The starting design was a 68-residue minibinder with two helices joined by a short loop. It had no reliably predicted position on its target, a WH1 domain-containing protein from an Agaricomycetes fungus.

Target sequence: MPTLSTISSDDKSRIKTSIPSSNSKILTATLARVYCAHPDPNSWAYAGLQGALALTMDKNSGGFGFKLVDLLGTRGVIWEHEIWEPFEYHMDRPFFHSFAGDECMIGLVFADESEARTMYKKVTSRKQSSGMSSRIRPCCARTSLTHGLSSQIG

Starting binder: MSKLEEEAFELLSKLFKLARENGYNKKPLEEADNFFIKLINEVPEDEEYLKKIIKKLKKLIKKYEKAQ

Co-folded model of the target and the binder:
């Protein structure tokens, strides 16, 4: 992993504690803030989530995902998104990337352009290390990730 | 993306970095969020408007660099 100028040595220790290497491989991590296009799908709003955003590969399943680690306290991973195929990851701006989340578009605002570019490269050039990677999302198997954004009245 | 828009986002990146150096100080983050929302939601095409945003961002950066 390239040098992470937005992530201090203390931050790295917190990330490693929150994402144990026995379970996951961290491909890159950088400071990020999470935005969502909800309730208006045409307008971004801050989701109230910030910290160290790690791109990870699950060592058991080979699936990729994002994990956001709290850097202000000891809450560990405060937000996750599982990457299922097909996955379209957009670099809308050098410091802002977006993709379709489970309930709304998700936007990631980065504090460093070089680290954002590294994240983009790692996400878009990721290689499946096993044939069991999360290529197809399990239908109807959703977890607490959607409860962190806000409920919708259908 | 225009050169002015690129400059504005570069300045926003500096504000987010300053917020990190201040232990996620809410004020730099709130001000950066406001400008980010303007840029990404409004998609401003007026160069004079972008220049005004850039000028304000530069003032904010100087303000928070001195507050450290």
């Amino acid at each position: 992993m390239p040098t992470l100028s937005t992530i201090s040595s203390d931050d790295k220790s917190r990330i490693k504690t929150s994402i144990p290497s026995s379970n996951s491989k961290i491909l890159t991590a950088t400071l990020a803030r999470v935005y969502c296009a909800h309730p208006d799908p045409n307008s971004w709003a801050y989701a109230g989530l910030q910290g160290a955003l790690a791109l990870t590969m699950d060592k058991n399943s080979g699936g990729f995902g994002f994990k956001l680690v709290d850097l202000l306290g000891t809450r560990g991973v405060i937000w996750e998104h599982e990457i299922w195929e097909p996955f379209e990851y957009h670099m809308d701006r050098p410091f802002f990337h977006s993709f379709a989340g489970d309930e709304c578009m998700i936007g990631l605002v980065f504090a460093d352009e070089s680290e954002a570019r590294t994240m983009y490269k790692k996400v878009t050039s990721r290689k499946q290390s096993s044939g069991m990677s999360s290529r197809i999302r399990p239908c109807c198997a959703r977890t607490s990730l959607t409860h962190g954004l806000s409920s919708q009245i259908g | 993306m225009s050169k002015l828009e690129e400059e504005a986002f570069e300045l926003l990146s500096k504000l987010f970095k300053l917020a990190r150096e201040n232990g996620y100080n809410k004020k730099p983050l709130e001000e950066a969020d406001n400008f980010f929302i303007k840029l990404i939601n409004e998609v401003p095409e007026d160069e004079e408007y972008l220049k005004k945003i850039i000028k304000k961002l530069k003032k904010l950066i100087k303000k928070y660099e001195k507050a450290q």

Every structure and every effect on binding here is a computed judgement, with nothing measured.

## Candidate 1: positions 16 and 41

With tyrosine in place of the binder's Phe16 and glycine in place of Asn41, the design was predicted to bind more weakly. Neither version settled convincingly on the target, so contacts cannot explain why.

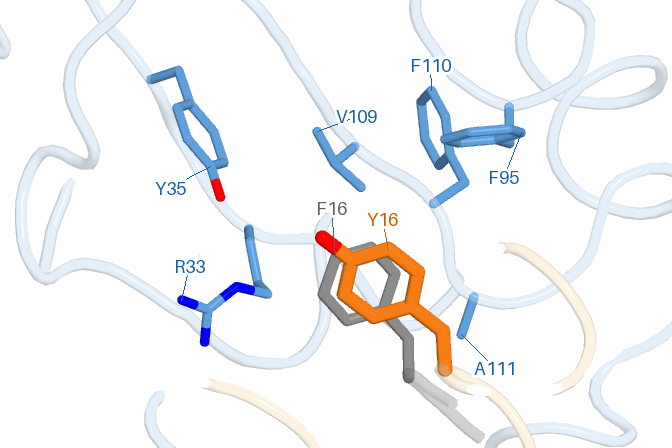
Tyrosine (orange) in place of Phe16 (gray), with target residues including Arg33, Phe95 and Val109 in blue. Dashes in these pictures mark polar contacts in a single prediction; the text follows the consensus of the predictions, so the two can differ.

## Candidate 2: position 33

Glutamate in place of Asp33 gave tighter predicted binding and became the working design. The binder now had a defined position, with Glu33 forming a salt bridge to the target's Arg33, hydrogen bonding to Tyr35 and resting against Tyr35 and Tyr46. Glutamate is one carbon longer than aspartate, and that reach probably helped.

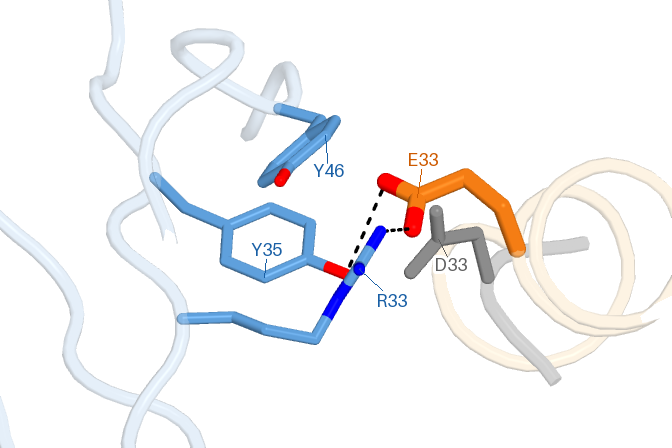
Glutamate in place of Asp33, beside target Arg33, Tyr35 and Tyr46.

## Candidate 3: positions 9 and 24

Aspartate in place of Phe9, with phenylalanine in place of Tyr24, weakened predicted binding. The binder's placement became uncertain. Phe9 had lain against the target's Arg93 and Phe95, and Tyr24 against Gln50 and Leu72. Trading a ring for a small charged group beside Phe95 seems the likelier cause.

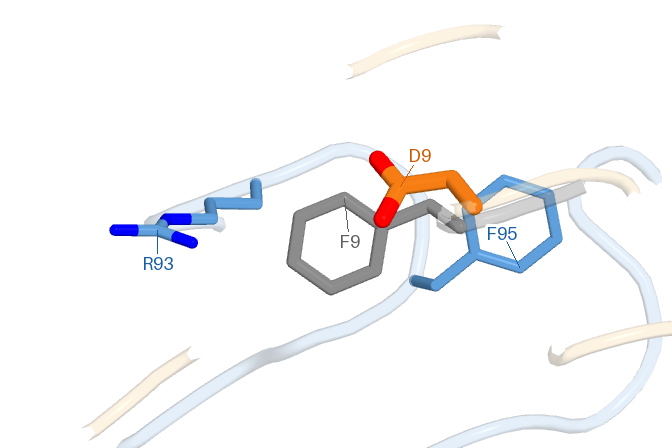
Aspartate in place of Phe9, overlaid on the earlier pose near target Arg93 and Phe95.

## Candidate 4: positions 16 and 17

A candidate with leucine in place of Phe16 and histidine in place of Lys17 was predicted to bind more weakly. On the first helix, Phe16 had covered the target's Leu31, Ala32, Arg33 and Ala111, while Lys17 paired with Asp112. No dependable pose remained, and either mutation could be responsible.

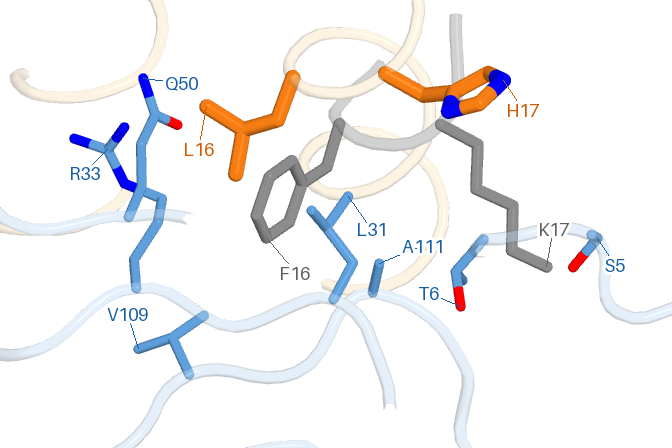
Leucine and histidine in place of Phe16 and Lys17, near target Thr6, Leu31 and Ala111.

## Candidate 5: position 33

Phenylalanine in place of Glu33 left predicted binding about the same, so glutamate stayed. The ring gave up the polar bonds to lean on the target's Arg33 and Val109. The binder shifted, bringing Phe16 and Phe36 onto target Phe95, which may have offset the loss.

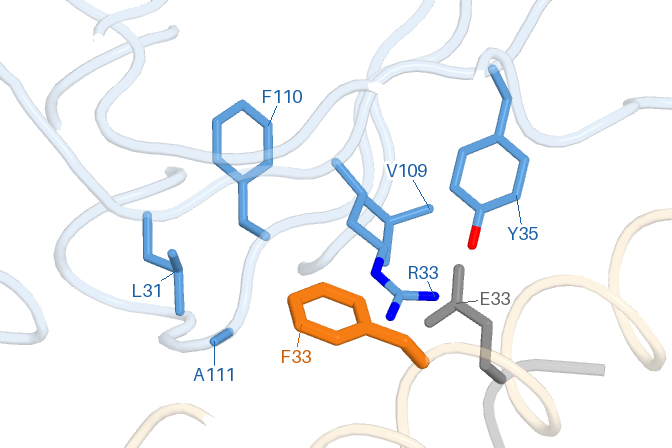
Phenylalanine in place of Glu33 near target Arg33 and Val109, with the old binder overlaid on the new pose.

## Candidate 6: position 16

Serine in place of Phe16 was expected to weaken binding. With the ring gone from the patch around target Leu31 and Ala111, the binder had no clear placement. This single mutation suggests that a small polar group cannot replace the nonpolar bulk here.

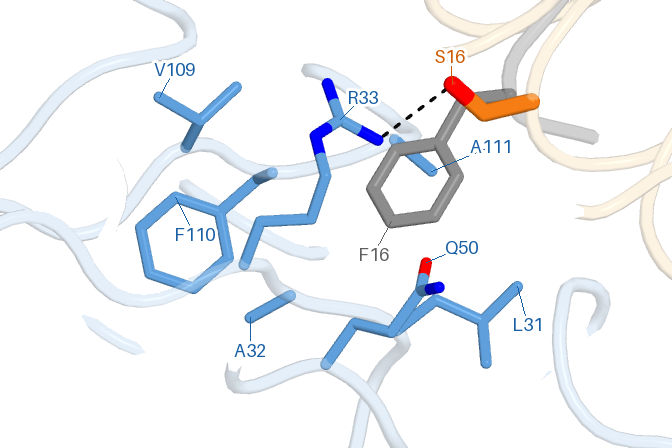
Serine in place of Phe16, near target Leu31, Ala32, Arg33 and Ala111.

## Candidate 7: positions 20 and 24

With phenylalanine in place of both Arg20 and Tyr24, the binder was predicted to bind far more tightly, and both mutations were kept. Arg20 had formed a salt bridge with target Asp11 and touched Leu31 and Leu71. Phe20 instead spread across Leu31, Ala32, Arg33, Val109, Phe110 and Ala111, a largely nonpolar surface that plausibly suits a ring better than a charge.

In the binder's loop, Phe24 kept the contact with target Gln50 and exchanged Leu72 for Leu31. The binder also moved, bringing Leu12 and Phe16 onto target Phe95 and letting Ser13 hydrogen bond to Glu113. Neither mutation can take the credit alone.

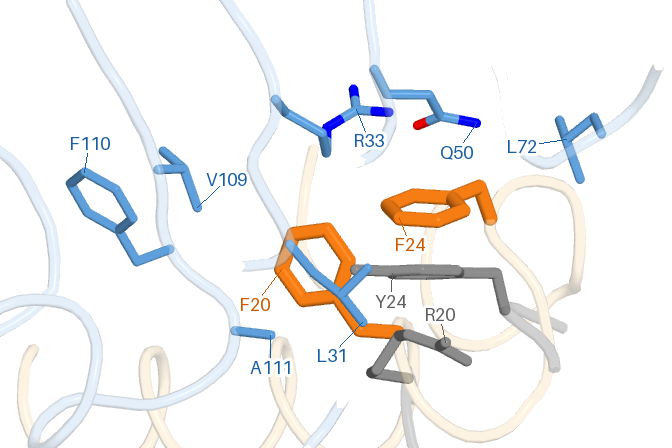
Phenylalanines in place of Arg20 and Tyr24 near target Leu31, Gln50 and Val109, with the old binder overlaid on the new pose.

## Candidate 8: positions 36 and 40

Predicted binding fell sharply with tyrosine in place of Phe36 and arginine in place of Ile40. From the second helix, Phe36 had nestled among the target's Tyr35, Phe95, Phe96 and Val109, and Ile40 against Trp44 and Phe96. The binder lost its defined position, perhaps because this aromatic patch accommodates polar groups poorly.

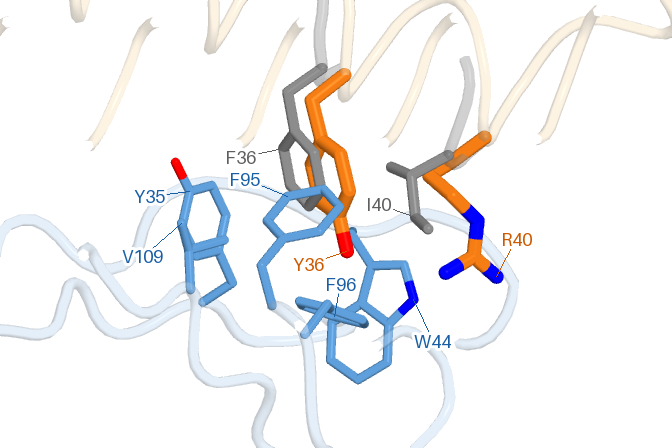
Tyrosine and arginine in place of Phe36 and Ile40, overlaid on the earlier pose near target Trp44, Phe95 and Phe96.

## Candidate 9: positions 13 and 17

Methionine in place of Ser13 and phenylalanine in place of Lys17 made predicted binding much weaker. The hydrogen bond to target Glu113 and the salt bridge to Asp112 disappeared. As the binder shifted, Phe17 occupied much of the patch Phe20 had covered. The extra nonpolar surface apparently did not repay those losses.

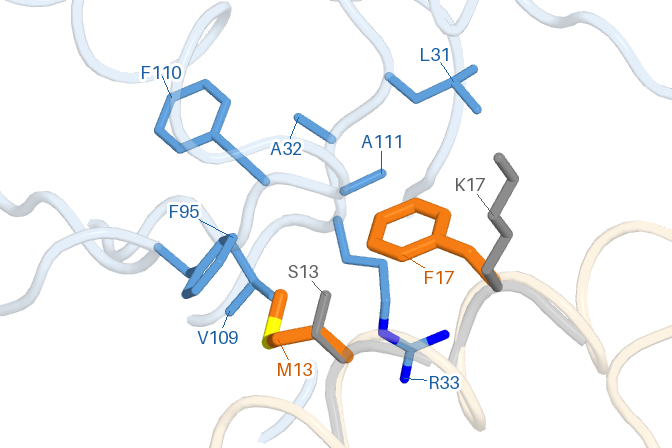
Methionine and phenylalanine in place of Ser13 and Lys17 near target Leu31, Phe95 and Ala111, with the old binder overlaid on the new pose.

## Candidate 10: position 20

Carrying tyrosine in place of Phe20, the binder was predicted to bind more weakly. Tyr20 gained hydrogen bonds to the target's Ser8 and Asp11 but retained only Leu31 of the former patch. The hydroxyl seems to have drawn the ring away from more valuable packing.

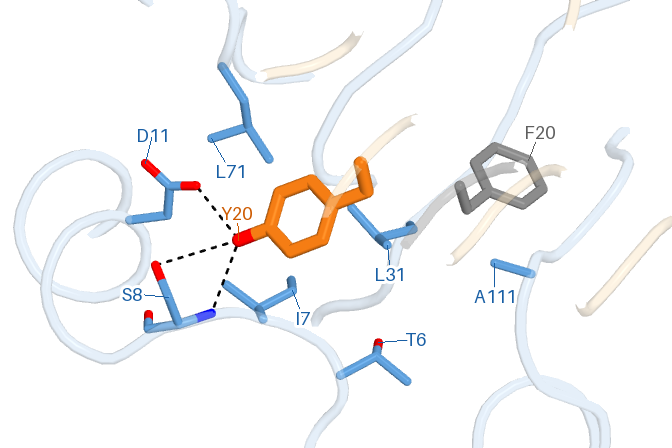
Tyrosine in place of Phe20, near target Ser8, Asp11 and Leu31.

## Candidate 11: positions 24 and 33

Leucine in place of Phe24, together with phenylalanine in place of Glu33, greatly weakened predicted binding. Leu24 made no lasting contact where the ring had met target Leu31 and Gln50. The polar bonds to Arg33 and Tyr35 vanished, and the shifted binder also lost its salt bridge to Asp112. These losses probably added up.

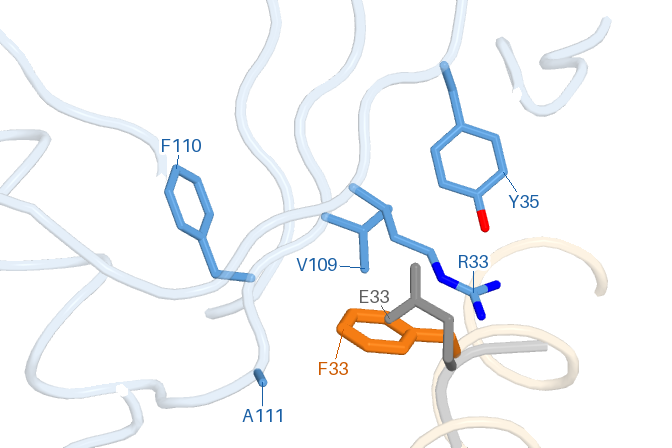
Phenylalanine in place of Glu33 near target Arg33, Val109 and Ala111, with the old binder overlaid on the new pose.

## Candidate 12: positions 24 and 41

Methionine in place of Phe24 and serine in place of Asn41 produced a candidate predicted to bind more weakly. Met24 touched target Gln50 and Leu72 but missed Leu31. Asn41 had hydrogen bonded to target Ser43 and the backbone of Trp44, whereas the shorter serine only grazed that loop, which may have been the greater cost.

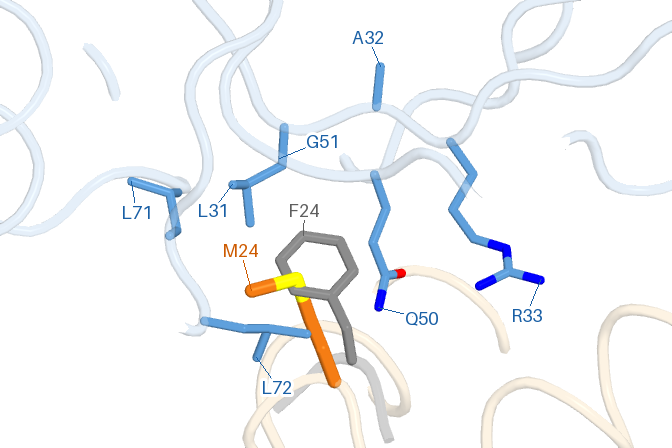
Methionine in place of Phe24, near target Leu31, Gln50 and Leu72.

## Candidate 13: positions 9 and 33

With tyrosine in place of Phe9 and phenylalanine in place of Glu33, much weaker binding was predicted. The binder moved, and Tyr9 met target Arg93 but not Phe95. Phe33 again could not supply the polar bonds to Arg33 and Tyr35, a plausible contributor.

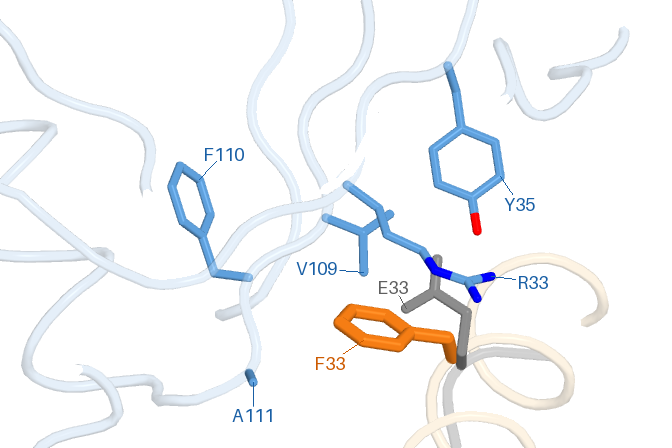
Phenylalanine in place of Glu33 near target Arg33, Val109 and Phe110, with the old binder overlaid on the new pose.

## Candidate 14: positions 9 and 37

With tyrosine in place of Phe9 and leucine in place of Ile37, the binder was predicted to bind more tightly, and both joined the working design. Tyr9 preserved the contacts with target Arg93 and Phe95. Leu37 settled against Tyr35 and Trp44, which isoleucine had only brushed. Leucine branches farther from the backbone and may reach those rings better, though it was not tried alone.

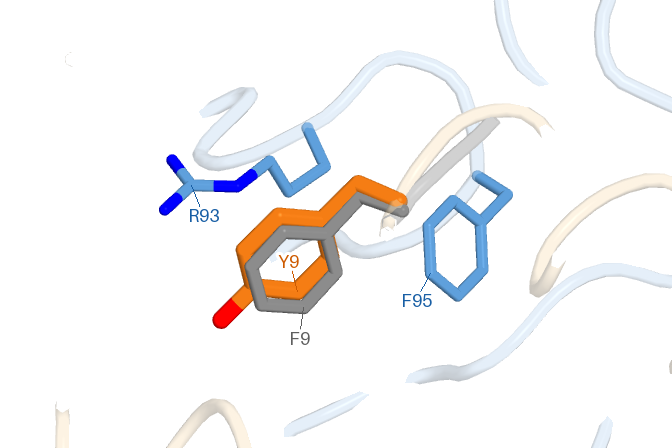
Tyrosine in place of Phe9, beside target Arg93 and Phe95.

## Candidate 15: positions 13 and 20

Asparagine in place of Ser13 and arginine in place of Phe20 caused a large drop in predicted binding. No reliable pose survived. Ser13 had bonded to target Glu113, and Phe20 had covered the Leu31 patch. Returning a charge to position 20 likely hurt, although asparagine may have contributed.

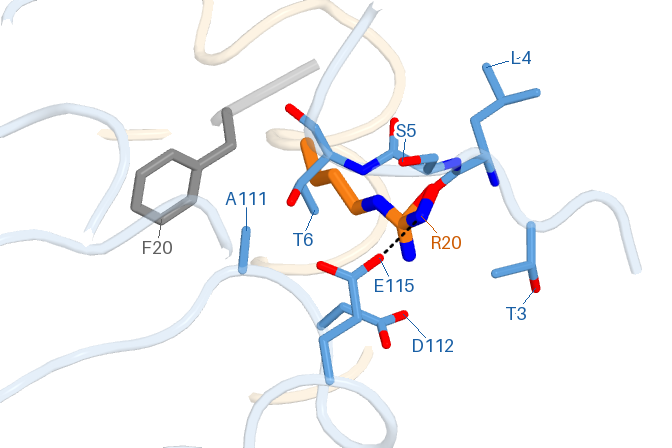
Arginine in place of Phe20, near target Thr6, Asp112 and Glu115.

## Candidate 16: position 24

Leucine in place of Phe24 made little difference to predicted binding and was not kept. The ring had touched target Leu31, Gln50, Gly51, Leu71 and Leu72. Leucine retained Gln50 and Leu72 and added a backbone hydrogen bond to Gln50, perhaps compensating for its smaller size.

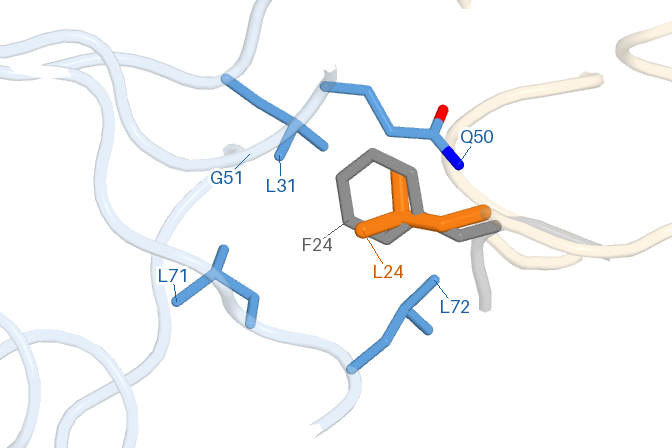
Leucine in place of Phe24, near target Leu31, Gln50 and Leu72.

## Candidate 17: position 26

With glutamate in place of Lys26, the binder was predicted to bind about as tightly, and lysine stayed. Neither side chain consistently reached the target from the start of the second helix, which probably explains why reversing the charge mattered little.

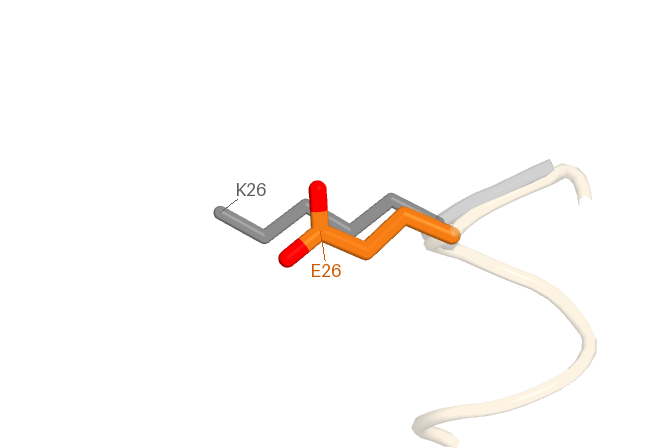
Glutamate in place of Lys26, with no target residue near enough to show.

## Candidate 18: positions 9 and 37

Serine in place of Tyr9 and valine in place of Leu37 left predicted binding far weaker. Ser9 scarcely reached target Arg93 and Phe95, and Val37 lost hold of Tyr35 and Trp44. Both side chains appear too short to span the gap.

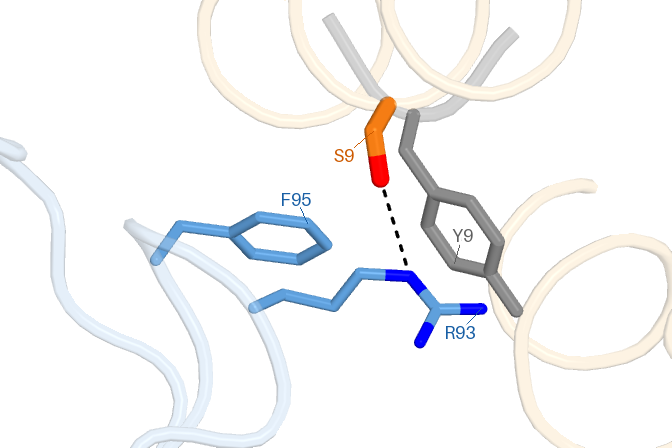
Serine in place of Tyr9, beside target Arg93 and Phe95.

## Candidate 19: positions 29 and 40

A candidate with tyrosine in place of Leu29 and leucine in place of Ile40 was predicted to bind much more weakly. Position 29 still met target Arg33, and position 40 still met Trp44 and Phe96. The first helix lost some packing against target Ala32, Ala111 and Glu113, but the contacts do not readily explain so large a drop.

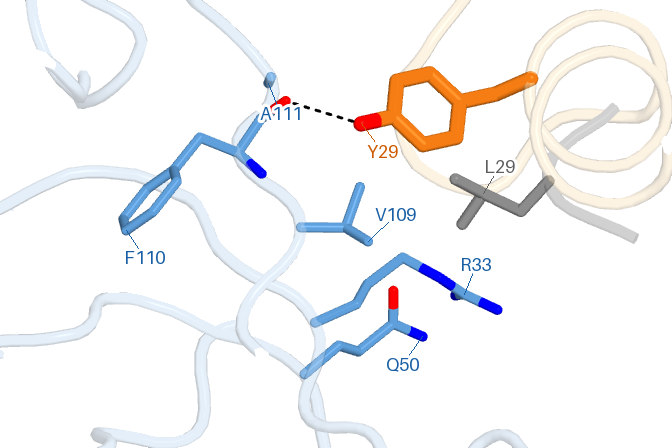
Tyrosine in place of Leu29, near target Arg33, Gln50 and Val109.

## The resulting design

The best design was candidate 14, predicted to bind far more tightly than the start and with a confidently modelled interface. It carried Tyr9, Phe20, Phe24, Glu33 and Leu37 as its mutations.

Final sequence: MSKLEEEAYELLSKLFKLAFENGFNKKPLEEAENFFLKLINEVPEDEEYLKKIIKKLKKLIKKYEKAQ

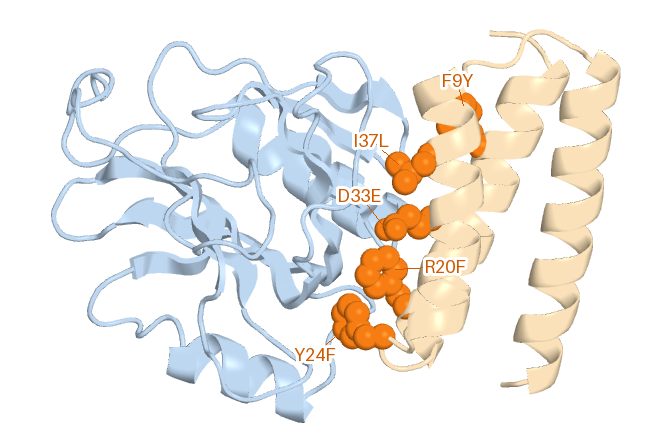
The final complex, with the target pale blue, the binder pale orange and the mutated side chains as orange spheres.

## What this target wants

The predictions favored a broad nonpolar face spanning both binder helices. On the first, that meant aromatic rings: position 9 against target Arg93 and Phe95, Phe16 against Phe95 and Val109, and Phe20 on the patch around Leu31 and Ala111. On the second, Phe36, Leu37 and Ile40 covered the target's aromatic cluster of Tyr35, Trp44, Phe95 and Phe96. Loop position 24 accepted phenylalanine or leucine in the final design.

The favored polar pairings were binder Ser13 with target Glu113, Lys17 with Asp112, Glu33 with Arg33 and Tyr35, and Asn41 with Ser43 and Trp44. Phenylalanine at position 33 was tolerated early but fared badly in later combinations.

The predictions argued against small side chains at binder positions 9, 16 and 37, a hydroxyl or positive charge at 20, and polar groups at 36 and 40. Much of that evidence came from paired mutations, so the firmest advice is to keep nonpolar bulk at 16, and to choose phenylalanine over tyrosine at 20 and glutamate over aspartate at 33.